Side-chain changes in an antibody Fv against NirD

The site considered here on NirD, the small subunit of nitrite reductase from an Acidobacteriota bacterium, poses a problem of mixed chemistry. Nonpolar side chains on its strands lie beside histidines and charged loop residues, so a binder must cover greasy surface while accommodating polar groups that are costly to remove from water.

Target sequence: MRWVRVAAADEVPDGRGRAFSAGDLRIALFRDGDTWHAIDESCPHEGTSLAAGVLHEGRVICPLHAWVFDVRTGQCPRGTHEGVRVYATRCEDGWVEVQTP

Starting antibody Fv: VH: EVQLVESGGGVVQPGRSLRLSCAASGFTVEDYLMHWVRQAPGKGPEWVAVIIKYTDYTHSADSVKGRFTISRDNSFNTLYLQMNSLGPEDTAVYYCAREREPTPESPGPSGFEFWGQGTLVTVSS VL: QSVLTQPPSVSGAPGQRVTISCTGSSSNIGAGLYVHWYQQLPGRAPKLLIFDNNKRPSGVPDRFSGSKSGTSASLAITGLQTEDEAYYYCQSGILLSFSRVFGGGTKVTVL

Computed backbone of the complex, before any changes:
């Protein structure tokens, strides 16, 4: 497990998401105030970018299929479909880092 | 058995409001994409609005945006359509519909597999 | 007016094959979004006839079939029967949107 710098903190508008590389991984990084959430970028269905999804009350909604993922757990709120991986985040000196395996 | 039953339609004057209900049974409405669809006399269906499963996030057709609001009451298993500033162009039969749940092999957006019988809204002076 | 374009009517004799076209654009069918078909009998709600381009719900006879190519889709009815006289609507989504769009409908008349 290691910390990888992925973005300047101001690269992601509040309430929005952007896709970044974290080493060999593609992640969707969401900002919710001073809290950051990193999940797999690809929706499990067809690989649509979740970074383009709607962030609503701690949940991201896939823009193509309307699958819903809790950004803290990566899981469907009622467990009815496959989830996504979640990665630990931290923000130091204006930079966001993601913890990768 | 899945059932959807719309109610609340009627004759109203232009500029008035009306609230439609869709009572669901045989499934939990929160687990599905739920839609309102309307059909004006002699016309094809027109999609009106959707509420996203597991959320209160909604999206509406441009023709009703700002006037109509879809909502859901999970404790009563009921879908609603609040219709404000009604005009003659809103005269239609209003259906609630449940979208088929996609699978990994067929990831959607999918078809509307269950429909209610509809409720008629007539906007007339 | 309709985002998806269908012929207003088609007709055929019992036993014949009829097809109904549904023409969209690069923002819907042409973007790879699925096409669905509904049958509507007079005074009734629409009924899902074909979903996800070419799949039949349980209880729909195999004489109904769907296909999609490019920006267009087609519903075929083989072995046409008198009970097939109805309106048929196509439906699709829009790329990167939760909106749905319908065709204006096609009346199938059995001669």
């Amino acid at each position: 497990m290691r910390w990888v710098r992925v973005a300047a903190a101001d690269e992601v508008p509040d309430g929005r998401g952007r896709a970044f590389s974290a080493g060999d991984l593609r992640i969707a990084l969401f900002r919710d105030g001073d809290t950051w959430h990193a999940i797999d970028e690809s929706c499990p269905h067809e690989g649509t970018s979740l970074a383009a999804g709607v962030l609503h009350e701690g949940r991201v909604i896939c823009p193509l299929h309307a699958w819903v993922f809790d950004v803290r757990t990566g899981q469907c709120p009622r467990g009815t479909h496959e989830g996504v991986r979640v990665y630990a985040t931290r923000c130091e000196d204006g930079w966001v880092e993601v913890q990768t395996p | 058995e899945v059932q959807l039953v719309e109610s609340g339609g009627g004759v109203v004057q232009p500029g008035r409001s009306l609230r439609l209900s869709c009572a669901a049974s045989g499934f939990t409405v929160e687990d599905y994409l739920m839609h309102w669809v309307r059909q004006a006399p002699g016309k094809g269906p027109e999609w009106v609005a959707v509420i996203i499963k597991y959320t209160d996030y909604t999206h509406s057709a441009d023709s009703v945006k700002g006037r109509f609001t879809i909502s859901r009451d999970n404790s009563f298993n009921t879908l609603y359509l609040q219709m404000n500033s009604l005009g003659p162009e809103d005269t239609a039969v209003y259906y609630c519909a449940r979208e088929r749940e996609p699978t990994p092999e067929s990831p959607g957006p999918s078809g509307f597999e269950f429909w209610g019988q509809g409720t008629l809204v007539t906007v007339s002076s | 007016q309709s985002v998806l374009t269908q012929p207003p009517s088609v007709s055929g004799a019992p036993g014949q094959r009829v097809t109904i076209s549904c023409t969209g654009s690069s923002s819907n069918i042409g973007a790879g979004l699925y096409v669905h078909w509904y049958q509507q009998l007079p005074g009734r709600a629409p009924k899902l006839l074909i979903f996800d381009n070419n799949k039949r719900p349980s209880g729909v006879p195999d004489r109904f079939s769907g296909s999609k190519s490019g920006t267009s889709a087609s519903l075929a009815i083989t072995g046409l029967q008198t009970e097939d006289e109805a309106y048929y609507y196509c439906q699709s989504g829009i790329l990167l949107s939760f909106s749905r769009v319908f065709g204006g409908g096609t009346k199938v008349t059995v001669l």

All structures and effects on binding described here are computed, not measured. Residues are numbered sequentially along each chain, without an antibody numbering scheme.

The first mutant combines heavy D31K and Y54I. Heavy Asp31 forms a salt bridge with target Arg78, while heavy Tyr54 lies against target Val68, Cys76, Pro77, Arg78 and Thr80, with a hydrogen bond to Thr80 and a backbone hydrogen bond to Arg59. The predicted effect is negative, and the starting design stays. No reliable binding mode emerges. Charge repulsion near Arg78 and loss of the aromatic ring are both plausible causes, but they cannot be separated.

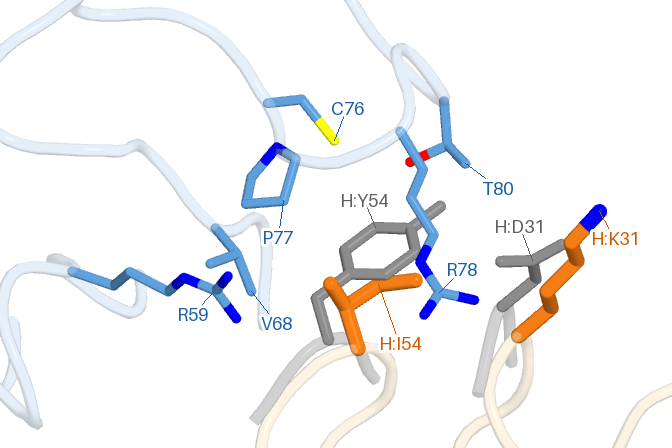
Heavy D31K and Y54I, with old side chains in gray, new ones in orange and target residues, including Val68, Pro77 and Arg78, in blue. These views use one predicted model apiece and draw its polar contacts as dashes; only those that persist from model to model count as bonds in the text.

Heavy K53W replaces a lysine that only grazes target Ala66 and Val68. The mutant is a better predicted binder and becomes the best design so far. The tryptophan hydrogen-bonds to the Ala66 backbone and rests against target His81, suggesting that the indole supplies both a well-placed donor and a broad packing face. Target Arg78 also changes partners, trading salt bridges with heavy Glu30 and Asp31 for one with heavy Glu101, a hydrogen bond with heavy Tyr54 and a backbone hydrogen bond with Asp31.

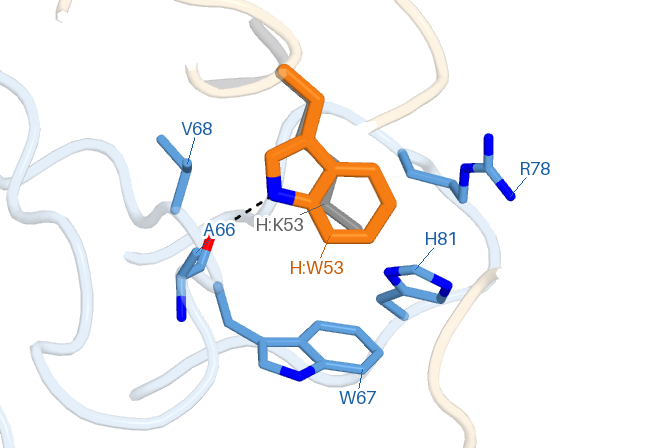
Heavy K53W with target Ala66, Trp67, Val68, Arg78 and His81.

Heavy T55I alters a threonine in contact with target Val68. Predicted binding is essentially unchanged, and threonine is kept. The isoleucine meets target Arg59 and Ile61 instead, while heavy Tyr54 loses its backbone hydrogen bond to Arg59, so gains and losses may cancel.

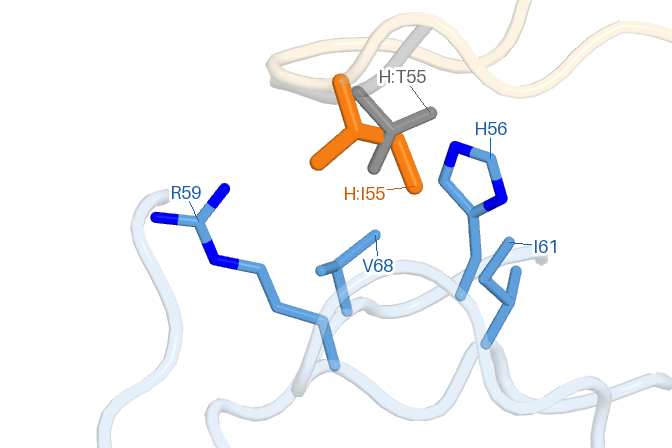
Heavy T55I with target His56, Arg59, Ile61 and Val68.

Heavy W53R exchanges the tryptophan that engages target Ala66 and His81 for arginine. The result is a predicted loss, so tryptophan remains. Arginine only brushes target Ala66, Trp67 and Val68. As with the original lysine, a flexible cation seems unable to occupy this spot as a rigid ring does.

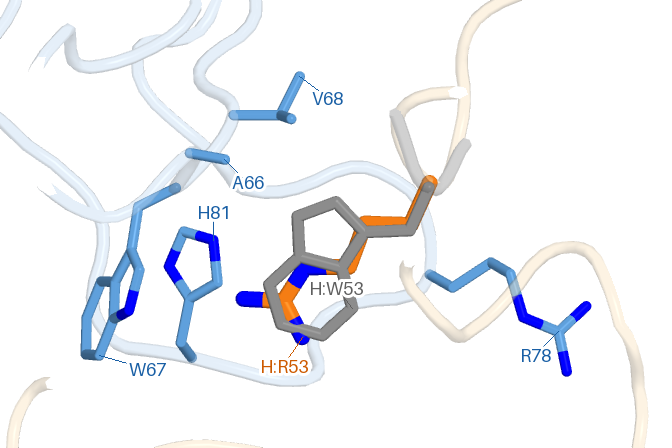
Heavy W53R with target Ala66, Trp67, Val68 and His81.

The next mutant pairs heavy P107Y with light Y34S. Heavy Pro107 sits against target Glu46 and His65, whereas light Tyr34 has no persistent target contact. The pair gives a predicted gain, and both substitutions are carried forward. Heavy Tyr107 lies on target Leu64, and target His65 gains packing from heavy Pro102 and a backbone hydrogen bond with heavy Ser106. The CDR-H3 loop appears to settle differently, although neither substitution can be credited alone.

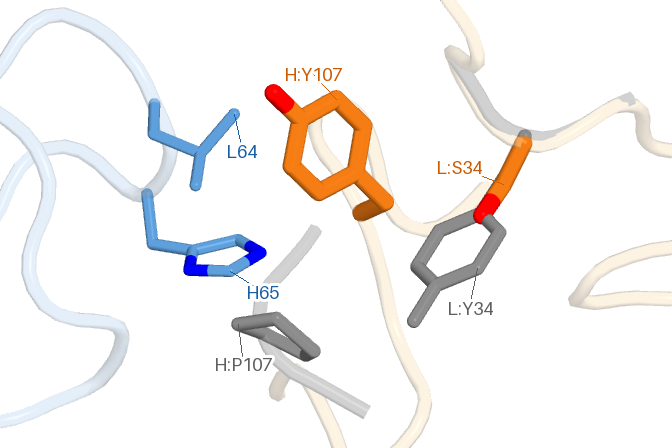
Heavy P107Y and light Y34S with target Leu64 and His65, the old binder overlaid on the new pose.

Heavy D56G and G108R are made together. Heavy Asp56 hydrogen-bonds to target His56 but lies near the like-charged target Glu57, and heavy Gly108 makes a backbone hydrogen bond with target His65. The predicted effect is neutral, and neither is adopted. The new glycine scarcely reaches His56, while the arginine contacts target His45 and His65 and forms a salt bridge with Glu46. Heavy Glu30 and Asp31 regain their salt bridges to target Arg78, but heavy Ile52 and Trp53 lose some packing, which may offset the additions.

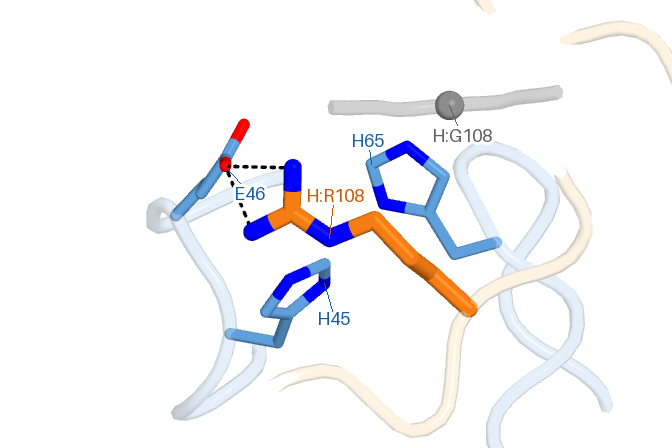
Heavy G108R with target His45, Glu46 and His65, the old binder overlaid on the new pose.

Heavy P102E changes a proline that leans on target His65. The predicted effect is positive, and the glutamate joins the best design so far. It keeps the His65 contact and adds a hydrogen bond to target Trp67, although heavy Ser106 loses its bond to His65. Glutamate probably suits the position because its methylene groups can pack while its carboxylate accepts a hydrogen bond.

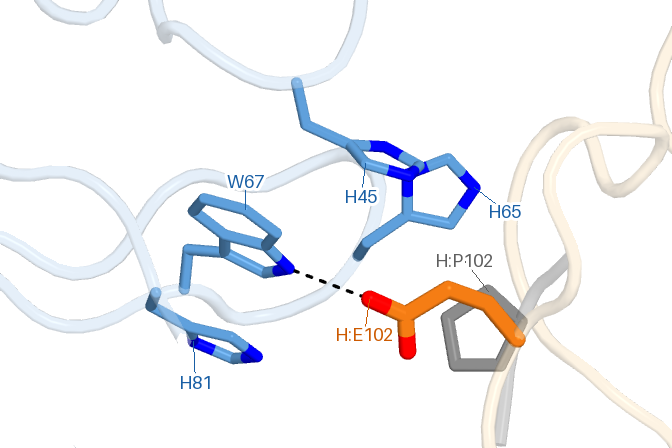
Heavy P102E with target His45, His65, Trp67 and His81.

In heavy I52L, an isoleucine touching target Ile61 and Ala66 becomes its isomer. This mutant is a poorer predicted binder and is dropped. Leucine retains Ile61 but loses Ala66, and a new contact between heavy Thr55 and Ile61 does not compensate. Since the two residues are similarly hydrophobic, the position of the branch probably matters.

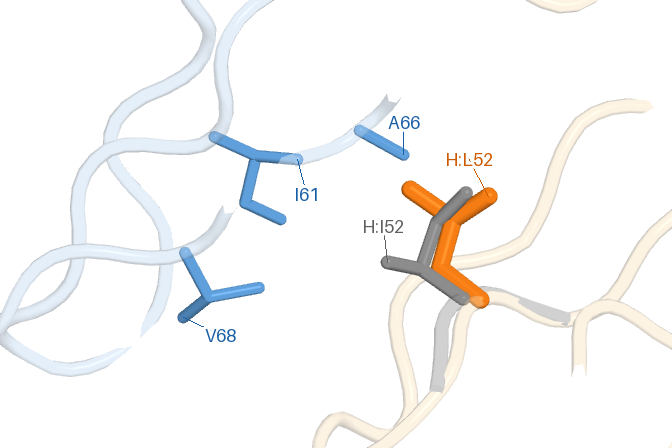
Heavy I52L with target Ile61, Ala66 and Val68.

Heavy Y54Q and Y57N turn two CDR-H2 tyrosines into amides. Heavy Tyr54 contacts target Pro77 and Arg78 and has hydrogen bonds with Arg59 and Arg78, while heavy Tyr57 covers target Val54, His56 and Ile61. A large predicted loss follows, and both tyrosines stay. The mutant cannot be placed reliably on the target. Small polar amides presumably cannot replace the rings' packing surface, though the share of each substitution is unknown.

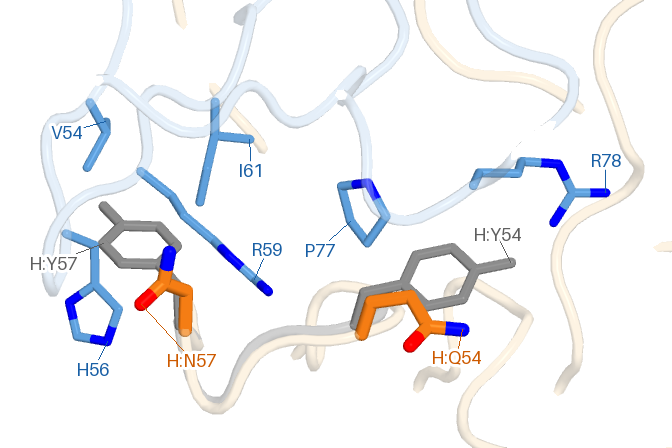
Heavy Y54Q and Y57N overlaid on the earlier design's pose, with target Val54, His56, Ile61, Pro77 and Arg78.

Heavy D56N neutralizes the aspartate that bonds to target His56 and neighbors Glu57. Predicted binding hardly moves, and aspartate is retained. Asparagine makes only glancing contact with either residue, so relief of repulsion may be balanced by the missing hydrogen bond.

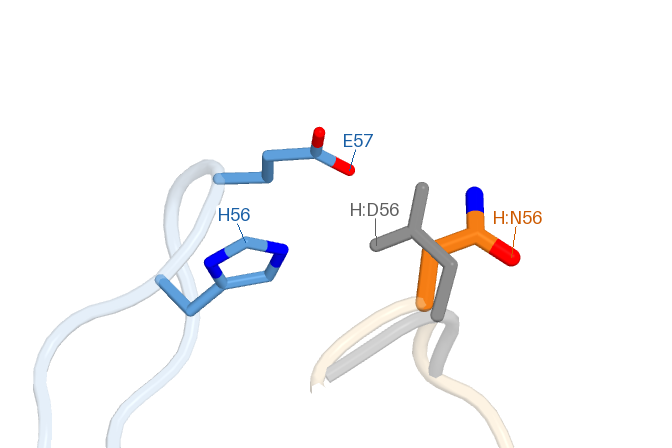
Heavy D56N with target His56 and Glu57.

Heavy G108R, now alone, replaces the glycine that has a backbone hydrogen bond with target His65. There is no clear predicted gain or loss, and glycine stays. The arginine again pairs with target Glu46 and lies against His65. Heavy Glu102, however, leaves target Trp67 and takes over the Arg78 salt bridge from heavy Glu101, while heavy Tyr107 exchanges target Leu64 for a backbone hydrogen bond with His45. The loop seems to redistribute its contacts without net benefit.

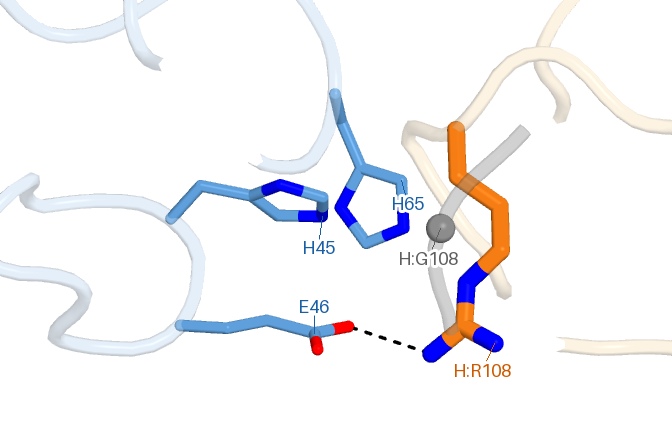
Heavy G108R with target His45, Glu46 and His65, the old binder superimposed on the new pose.

Heavy P109M replaces a proline at the very edge of target Leu64. The mutant is a comparable predicted binder and is not kept. Methionine makes equally marginal contact, which may explain the result, although heavy Ser106 recovers its backbone hydrogen bond with target His65.

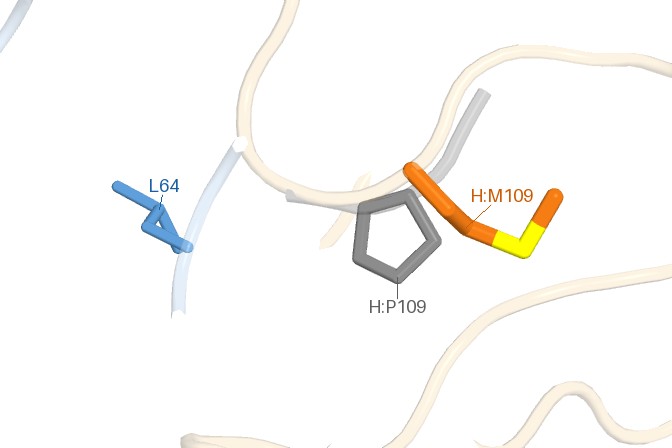
Heavy P109M with target Leu64.

Heavy Y107K puts lysine in place of the tyrosine resting on target Leu64. The predicted effect is negligible, leaving tyrosine in place. Lysine forms a salt bridge with target Glu46, and heavy Ser106 again bonds to His65. These polar contacts appear to be worth about as much as the ring's packing.

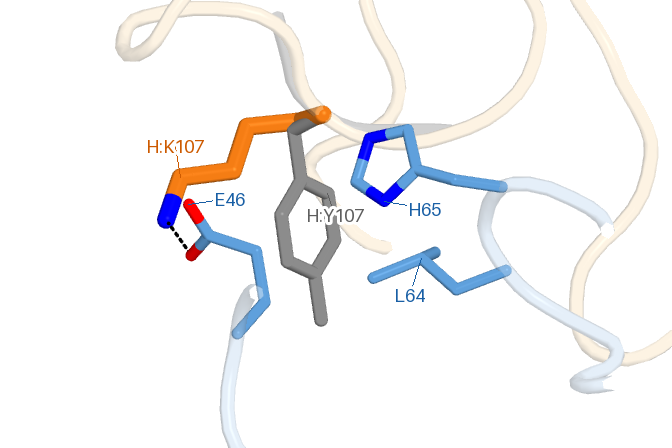
Heavy Y107K with target Glu46, Leu64 and His65.

Heavy L33N and Y54F alter the leucine touching target Ala66 and the tyrosine that engages target Arg59, Pro77 and Arg78. Together they yield a poorer predicted binder and are discarded. Asparagine hardly reaches Ala66. Phenylalanine preserves the ring packing and backbone bond but lacks the hydrogen bond to Arg78, and heavy Asp56 loses its bond to target His56. Either substitution could be responsible.

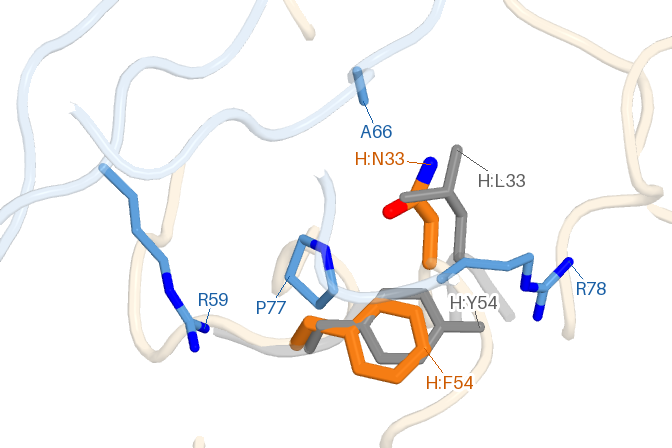
Heavy L33N and Y54F with target Arg59, Ala66, Pro77 and Arg78.

Heavy L33T changes only the leucine on target Ala66. The predicted effect is strongly negative, and leucine is retained. Threonine makes no lasting target contact. Heavy Trp53 picks up target Val68 and Cys76, but heavy Tyr54 loses its hold on Arg78 and heavy Asp56 its bond to His56. Leucine's nonpolar reach, which asparagine also lacks, may help seat the neighboring CDR-H2 loop.

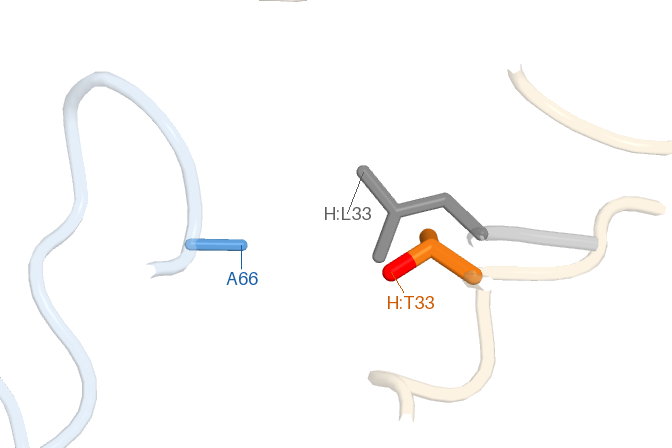
Heavy L33T with target Ala66.

Heavy T103W enlarges a threonine that just skims target His45. Predicted binding stays level, and the substitution is not adopted. The tryptophan finds no stable partner on the target, so its extra surface apparently goes unused.

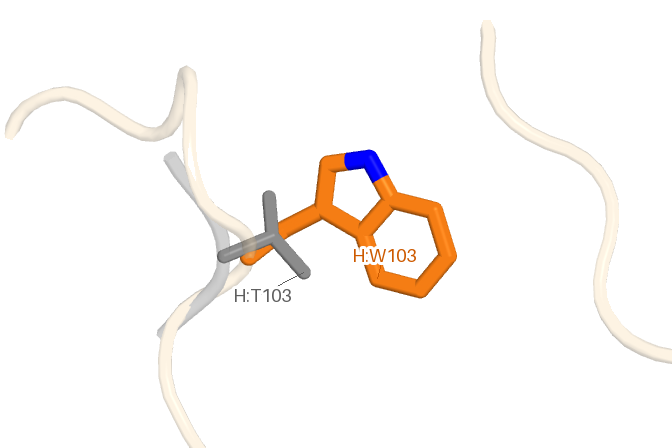
Heavy T103W, with no target residue near enough to be drawn.

The best design overall carries heavy K53W, P102E and P107Y together with light Y34S. It is a far better predicted binder than the starting Fv, and its interface is modelled with moderate confidence.

Final sequence: VH: EVQLVESGGGVVQPGRSLRLSCAASGFTVEDYLMHWVRQAPGKGPEWVAVIIWYTDYTHSADSVKGRFTISRDNSFNTLYLQMNSLGPEDTAVYYCAREREETPESYGPSGFEFWGQGTLVTVSS VL: QSVLTQPPSVSGAPGQRVTISCTGSSSNIGAGLSVHWYQQLPGRAPKLLIFDNNKRPSGVPDRFSGSKSGTSASLAITGLQTEDEAYYYCQSGILLSFSRVFGGGTKVTVL

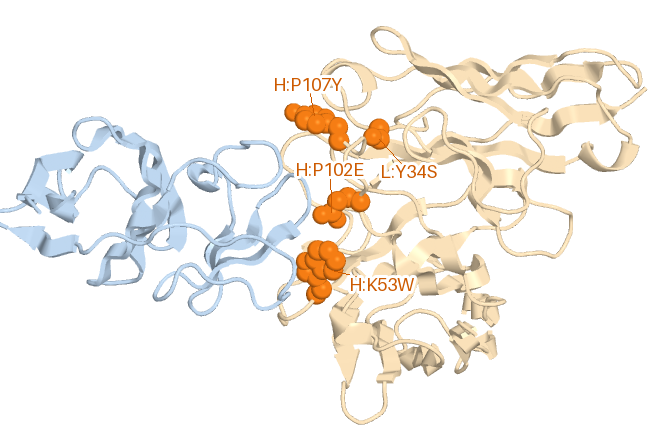
The whole final complex, with the target in pale blue, the binder in pale orange and side chains that differ from the start as orange spheres.

The predictions favor a closely fitted nonpolar center over target Ile61 and Ala66, with leucine at heavy 33, isoleucine at heavy 52 and a tryptophan at heavy 53 that both packs and bonds to the target backbone. Tyrosines at heavy 54 and 57 flank this center, although they were changed only in double mutants. Light Leu96 and Phe98 cover target Pro63 but were never varied. At the polar edge, the predictions favor glutamate at heavy 102, which hydrogen-bonds to target Trp67, while heavy Glu101 pairs with target Arg78.

Heavy 55, 56, 103, 107, 108 and 109 tolerate the alternatives that were compared with the retained side chains as new mutants, and adding a salt bridge to target Glu46 brings no clear predicted gain. The predictions weigh against flexible cations at heavy 53, short polar residues at heavy 33, shifted branching at heavy 52 and replacement of both CDR-H2 tyrosines with amides.